# Nanobody substitutions against a teleost pentraxin

The target is a pentraxin family member from teleost fish.

Target sequence: MRSRRIFSSVTPDLPLSLSSFTVCLWAKPVSVSNRTVLFSYGTKRNPYEIQLLLSGTRALFTVGGEAHLVEARGVVKGGGVWTHLCGAWSSEQGIASLWADGHRVAYTPGVAEGHMLPDGGSLQLGQEKNDGGMPGFEGGFDAKLAFAGKMTGVNMWDRVLTEEEISQLALQDGEGCEQRGNVVGWGLTEIVPHGGAQFIN

Starting nanobody, numbered sequentially like the target: QVQLQESGGGLVQPGGSLRLSCAASGDVSKINLVGWYRQSPGKQRELVATISSSGGTNHVYSVKGRFTISRENAKNAWYLQMNSLKPEDTGVYYCHAAYGFREGSWGQGTQVTVSS

Predicted complex (target, then binder):
Amino acid sequence: MRSRRIFSSVTPDLPLSLSSFTVCLWAKPVSVSNRTVLFSYGTKRNPYEIQLLLSGTRALFTVGGEAHLVEARGVVKGGGVWTHLCGAWSSEQGIASLWADGHRVAYTPGVAEGHMLPDGGSLQLGQEKNDGGMPGFEGGFDAKLAFAGKMTGVNMWDRVLTEEEISQLALQDGEGCEQRGNVVGWGLTEIVPHGGAQFIN
Amino acid sequence: QVQLQESGGGLVQPGGSLRLSCAASGDVSKINLVGWYRQSPGKQRELVATISSSGGTNHVYSVKGRFTISRENAKNAWYLQMNSLKPEDTGVYYCHAAYGFREGSWGQGTQVTVSS
Repeated sequence: MRSRRIFSSVTPDLPLSLSSFTVCLWAKPVSVSNRTVLFSYGTKRNPYEIQLLLSGTRALFTVGGEAHLVEARGVVKGGGVWTHLCGAWSSEQGIASLWADGHRVAYTPGVAEGHMLPDGGSLQLGQEKNDGGMPGFEGGFDAKLAFAGKMTGVNMWDRVLTEEEISQLALQDGEGCEQRGNVVGWGLTEIVPHGGAQFIN
Repeated sequence: QVQLQESGGGLVQPGGSLRLSCAASGDVSKINLVGWYRQSPGKQRELVATISSSGGTNHVYSVKGRFTISRENAKNAWYLQMNSLKPEDTGVYYCHAAYGFREGSWGQGTQVTVSS
């Protein structure tokens, strides 16, 4: 039985008042499942400001609300296999992109165009906040959306990374593979595991 | 463990061509991404081109249109076709295979020298 409390909370190094960002991570799910959340950011006003999630072999990326979904099919190889994933977004023209194993697999303009991400929300790995409409409700989540597996190398920047930068992250070549995000830097930013969650340094 | 073996380097005149090969053995089914790198004299190693397990490719601007990365799944081999070679392409070329977080392998490198 999957625990409803397995997740990690993240205290970002910079405010999330952002007009652009890139988030990257490595994920190794136990098995493919319906819908599971890898990275989420939400506020009381909008619980779906950022989501990066898996559904079967698909990767899904949302910015600014559930109506703004970017999808790439066949990018997750299956349970027990690592995949490197990035979601990038810029408010100008609302350009959202998804990247798998160092290559762009989706590109969608008009995603939350003109939106400014608000600071003051909850940033979590492996879980979304399941009721952003309840003031002061912490640790709320939906067990059907909980990620089961391993996750590591989580980084977030306040800019859109280039194709070369994302390729170098996925290659982990020793010279570019340890670049850390300025909003969330793996191995530097405070990440608190809950309910048996693990991070791999 | 993945082991990589490069071949195909050598001496070539400006404007010439070479084809580098990278053959993999071991647990090759886990490979996510392969990159070709080069290290020119006095410089740091730099990425040249990448190819993913799904076949997506990228080339850095300085080689775009001249170099092509490719792969042959049946042989667990990757190639870098290098055309219109210039003296500034001189260096040691390495292949690198990534197969998980902080998990990857390097080949030993093959020398490419572009000189008249």

Every structure and binding outcome here comes from computational prediction, not measurement.

## Step 1: T50R

Could you tell me whether T50R improves affinity? No, predicted affinity drops sharply. The binder's Thr50, in CDR2, rests against the target's Leu171, and with arginine the complex cannot be modelled reliably. A long, charged side chain probably fits poorly beside that leucine. The starting design remains the template, the best design so far.

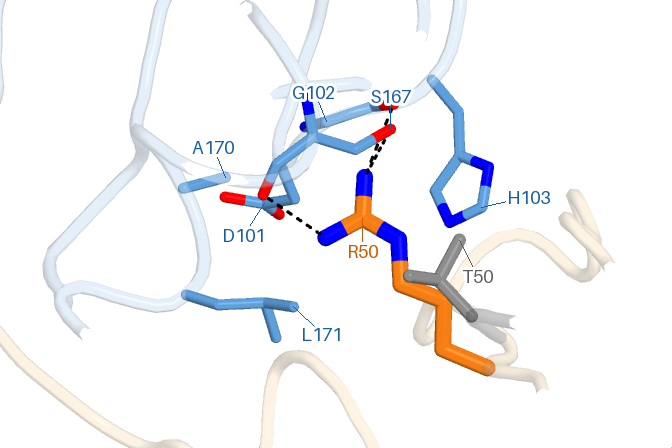
T50R near the target's Ser167, Ala170 and Leu171, with the old side chain gray, the new one orange and target residues blue. Throughout, dashed lines are the polar contacts of just the one model drawn; only those that persist from model to model count as bonds in the text.

## Step 2: R102G/G104K

What does R102G/G104K do to the strength of the complex? Nothing notable, by prediction. In CDR3, Gly102 keeps the backbone hydrogen bond to the target's Gln172. It loses arginine's bond to Asn201, but also its possible repulsion from the target's Arg180. Lys104 adds packing and a hydrogen bond with Gln172. Gains and losses may cancel, and the template stays.

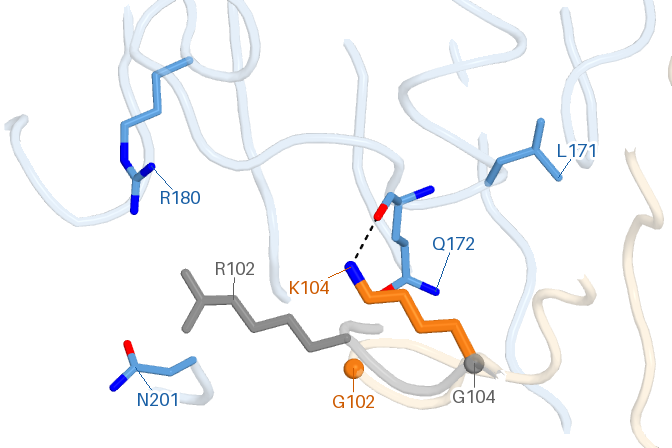
R102G/G104K with the target's Gln172, Arg180 and Asn201.

## Step 3: F101L

Does F101L make the association less stable? Yes, far less stable in the prediction. CDR3's Phe101 lies against the target's Trp26, Thr152, Gly153 and Asn201, while leucine yields no dependable binding arrangement. Hydrophobicity alone seems insufficient where a broad, flat ring sat. We keep phenylalanine.

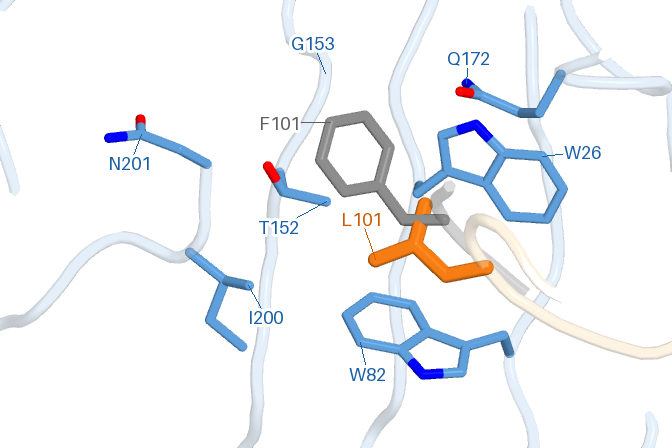
F101L among the target's Trp26, Thr152, Gly153 and Asn201.

## Step 4: S52K/F101V

Would S52K/F101V impair recognition of the target? Yes, predicted recognition suffers badly. CDR2's Ser52 touches and hydrogen-bonds to the target's His103, but the variant has no convincing placement. Losing the Phe101 ring again could explain this, so Lys52 cannot be judged separately. Both are dropped.

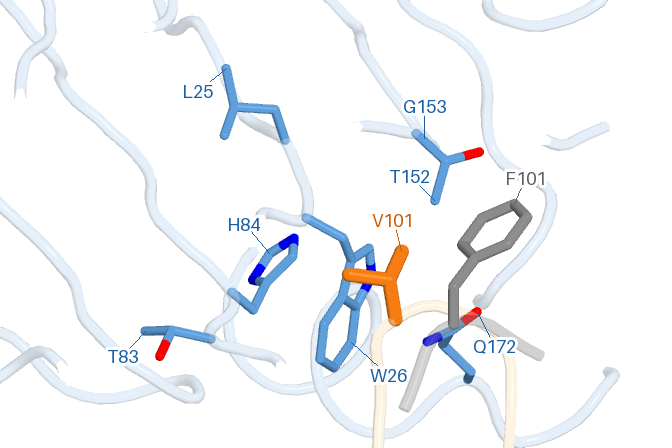
F101V, with the variant laid onto the earlier design's pose, near the target's Trp26, Thr152 and Gly153.

## Step 5: S54I

Does S54I improve affinity? Yes, predicted affinity rises. Ser54 in CDR2 has no consistent partner, whereas isoleucine reaches the target's Val75, and the binder's Ser53 now meets Lys77. Pairing two hydrophobic side chains plausibly outweighs the contacts lost at the binder's Tyr37 and Asn58. Ile54 joins the template.

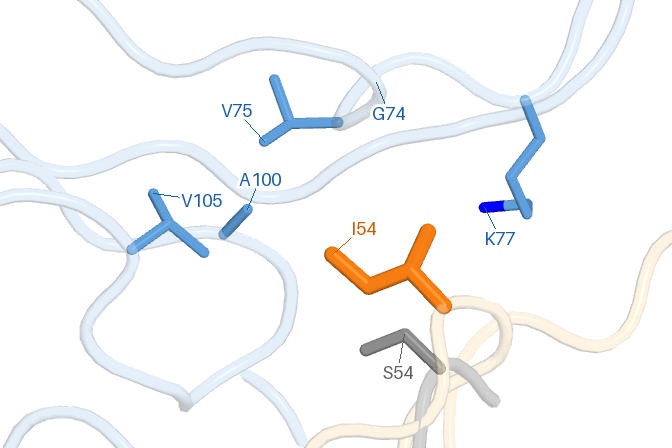
S54I beside the target's Val75 and Lys77.

## Step 6: N58R

How does N58R affect the strength of the complex? It is predicted to strengthen it. In the template, CDR2's Asn58 leans on the target's His103. Arginine instead lies along Glu163 and Ser167 and forms a salt bridge with Glu163. A long, positive side chain likely suits this acidic helix, and Arg58 is carried forward.

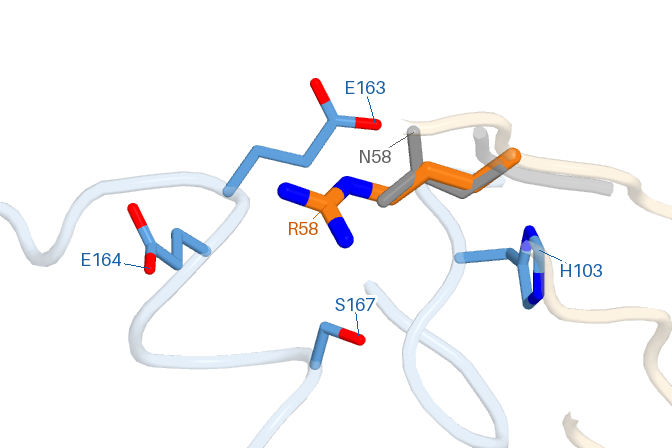
N58R with the target's His103, Glu163, Glu164 and Ser167.

## Step 7: A98N

Is the association less stable with A98N? No, computed stability is about the same. CDR3's Ala98 only grazes the target's Ala170, Leu171 and Gln172. Asparagine settles against Gln172, but the binder's His96 loses its hydrogen bond to that residue. This looks like an even trade, so alanine stays.

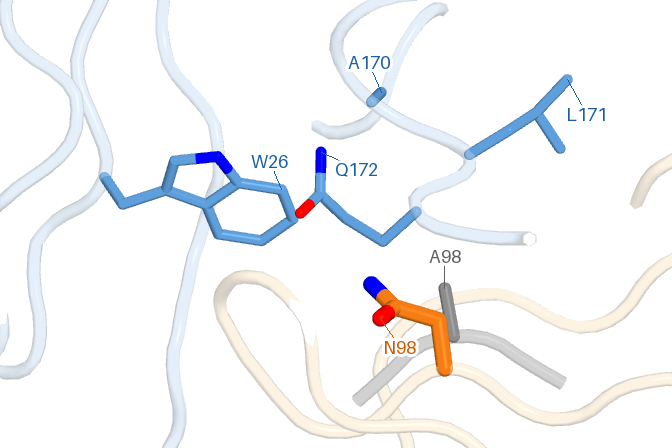
A98N next to the target's Ala170, Leu171 and Gln172.

## Step 8: L33I/G104K

Would L33I/G104K impair recognition? No, recognition is expected to improve. In CDR1, Ile33 covers the target's Ala170 and Leu171 just as leucine does. Lys104 touches Gln172 and bonds to its backbone, where glycine has no lasting contact. The binder's Asn32, Ser52 and Ser53 also gain contacts with the target's Asp101, while some to His103 and Glu175 disappear. This step cannot divide the credit, and both substitutions enter the template.

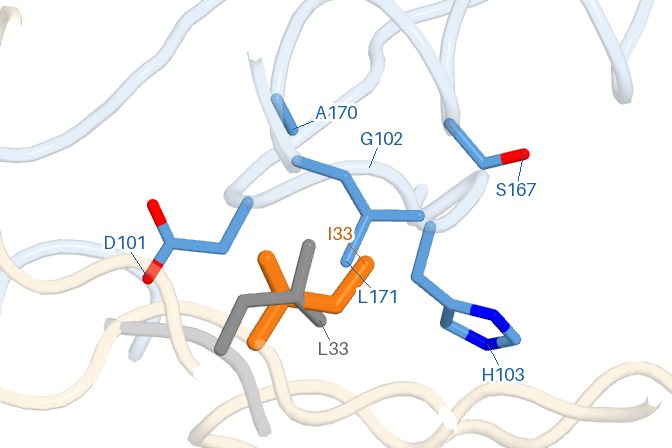
L33I near the target's Asp101, Ala170 and Leu171.

## Step 9: I33L

Can you tell me whether I33L improves affinity? No, predicted affinity falls steeply. Leucine still reaches the target's Ala170 and Leu171 and even touches Asp101. However, the binder's Asn32 and Ser52 lose contacts with Asp101, and CDR2 regains ones with His103. Since only position 33 changes, isoleucine matters here, perhaps because branching close to the backbone positions its neighbours. Ile33 stays.

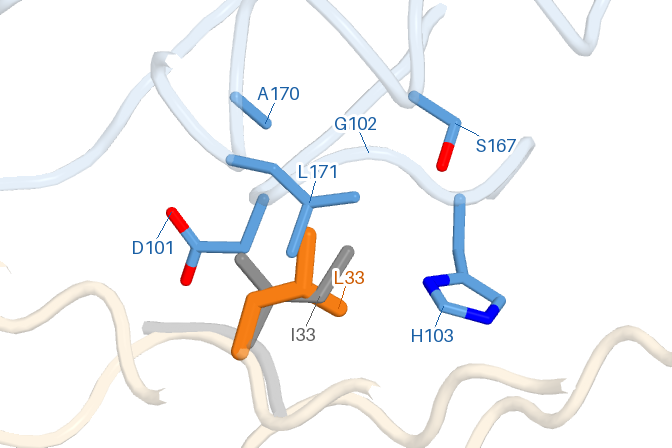
I33L with the target's Asp101, His103, Ala170 and Leu171.

## Step 10: I31P/T50R

What does I31P/T50R do to the complex? It greatly weakens it in the prediction. CDR1's Ile31 only brushes the target's Lys77, as Thr50 does Leu171, yet the variant finds no credible binding position. Proline may distort the loop, but Arg50 was already damaging alone. Neither is kept.

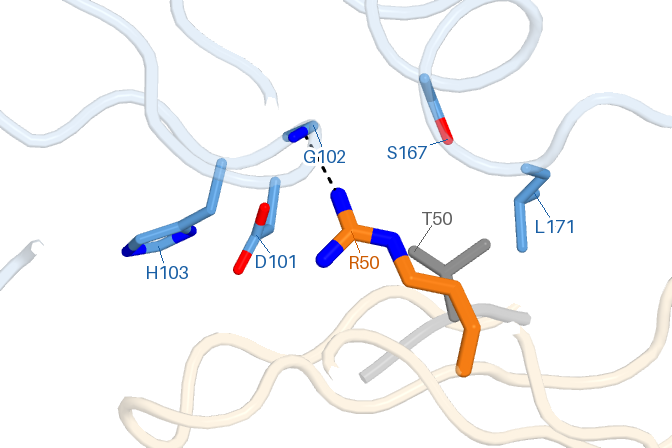
T50R amid the target's His103, Ser167 and Leu171.

## Step 11: S52R/T57N

Does S52R/T57N destabilize the association? No, modelled stability hardly moves. In CDR2, Ser52 contacts the target's Asp101, while arginine spans Ala100, Asp101 and His103 and bonds to the Ala100 backbone. Asn57 meets His103 more fully than threonine does. The binder's Ser53 loses its bond to Asp101 and Arg58 its packing on Glu163 and Glu164, possibly offsetting those gains. The template is unchanged.

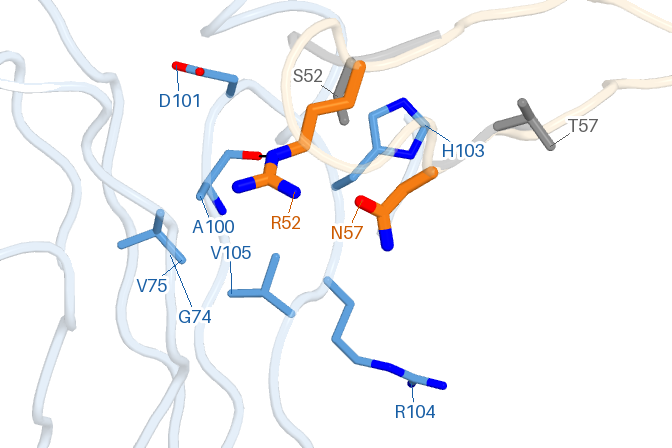
S52R/T57N by the target's Ala100, Asp101 and His103.

## Step 12: H96F/A98Y

Is it true that H96F/A98Y would impair recognition? Yes, predicted recognition is severely impaired. CDR3's His96 and Ala98 both touch the target's Leu171, and His96 hydrogen-bonds to its backbone. The variant gives no trustworthy complex. Phenylalanine cannot make that bond and tyrosine may crowd the site, so either could be responsible. Both are discarded.

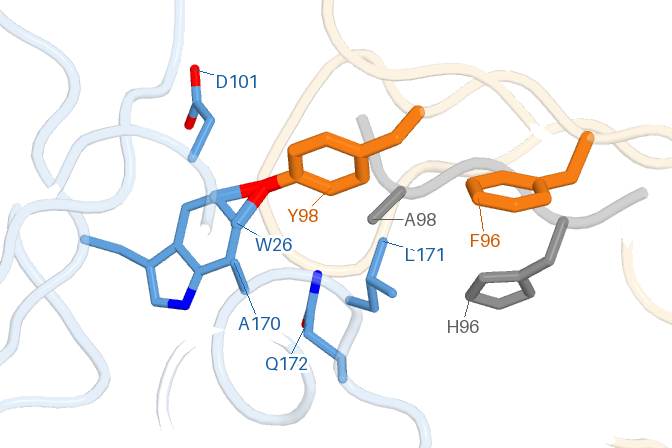
H96F/A98Y around the target's Ala170, Leu171 and Gln172.

## Step 13: S52N

Does affinity improve with S52N? No, predicted affinity holds steady. Asparagine keeps serine's contact with the target's Asp101, touches His103, and bonds to the backbones of Ala100 and Asp101. The contacts don't explain the lack of gain, though new hydrogen bonds often merely replace ones to water. Ser52 remains.

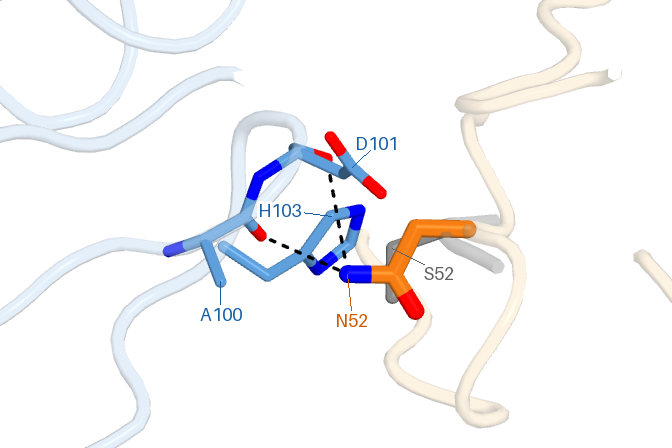
S52N facing the target's Ala100, Asp101 and His103.

## Step 14: A98M/G100Y

What effect does A98M/G100Y have on the strength of the complex? It is predicted to weaken it greatly. In CDR3, Ala98 sits on the target's Leu171 and the Gly100 backbone bonds to Gln172. With both enlarged, the binder cannot be placed with confidence. Crowding or a reshaped loop is plausible, though neither substitution is isolated. The template stands.

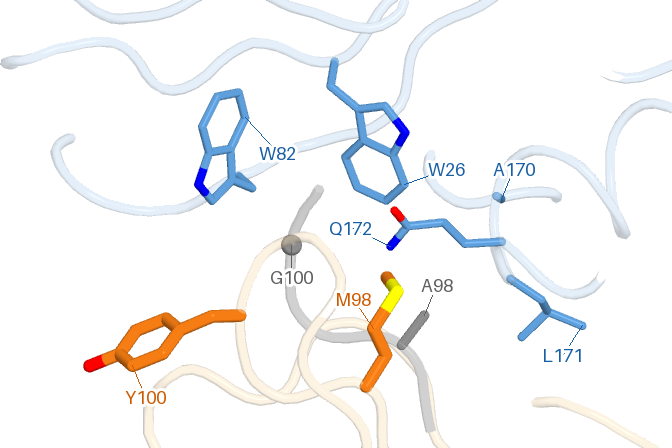
A98M/G100Y near the target's Trp82, Leu171 and Gln172.

## Step 15: K104S

Does K104S make the association less stable? No, predicted stability is much the same. Serine gives up lysine's hydrogen bond and most of its contact with the target's Gln172, while the binder's His96 and Trp106 gain packing on Asp173. Lys104 stays but appears dispensable, which points to Ile33 as the main contributor in step 8.

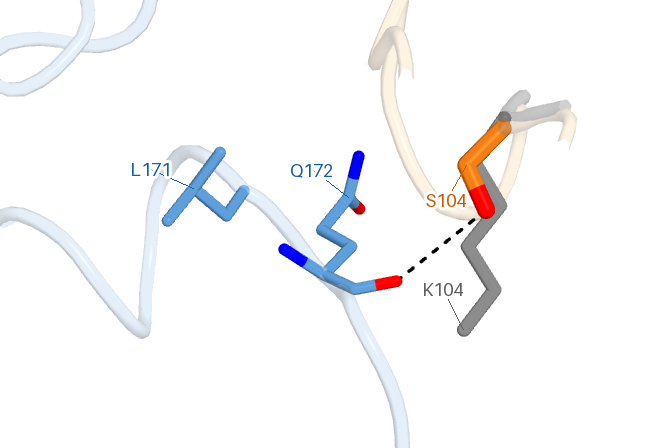
K104S alongside the target's Leu171 and Gln172.

## The resulting design

The best design carries L33I/S54I/N58R/G104K. It is predicted to bind far better than the starting nanobody, with a confidently modelled interface.

Final sequence: QVQLQESGGGLVQPGGSLRLSCAASGDVSKINIVGWYRQSPGKQRELVATISSIGGTRHVYSVKGRFTISRENAKNAWYLQMNSLKPEDTGVYYCHAAYGFREKSWGQGTQVTVSS

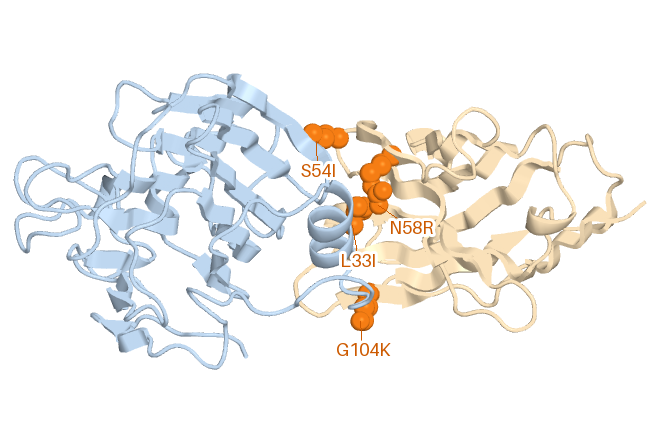
The final complex, with the target pale blue, the binder pale orange and side chains that differ from the start as orange spheres.

## What this target wants from a binder

The predictions favor close packing around the target's Ala170 and Leu171, supplied by the binder's Ile33, Leu47, His96 and Ala98. At position 33 they prefer isoleucine to leucine. They also favor an aromatic ring at binder position 101, against the target's Trp26, Trp82 and Thr152.

Polar contacts surround this core. The binder's Asn32 and Ser53 bond to Asp101, Tyr37 bonds to Asp173, and the CDR3 backbone holds Gln172. Arginine is favored at position 58, beside the target's Glu163, Glu164 and Ser167. Isoleucine beats serine at 54, although its Val75 contact is not consistent in the final model.

Binder positions 52 and 104 tolerate other polar side chains with no predicted gain. The predictions argue against arginine at 50, smaller aliphatic residues at 101, and bulky pairs at 96 and 98 or at 98 and 100.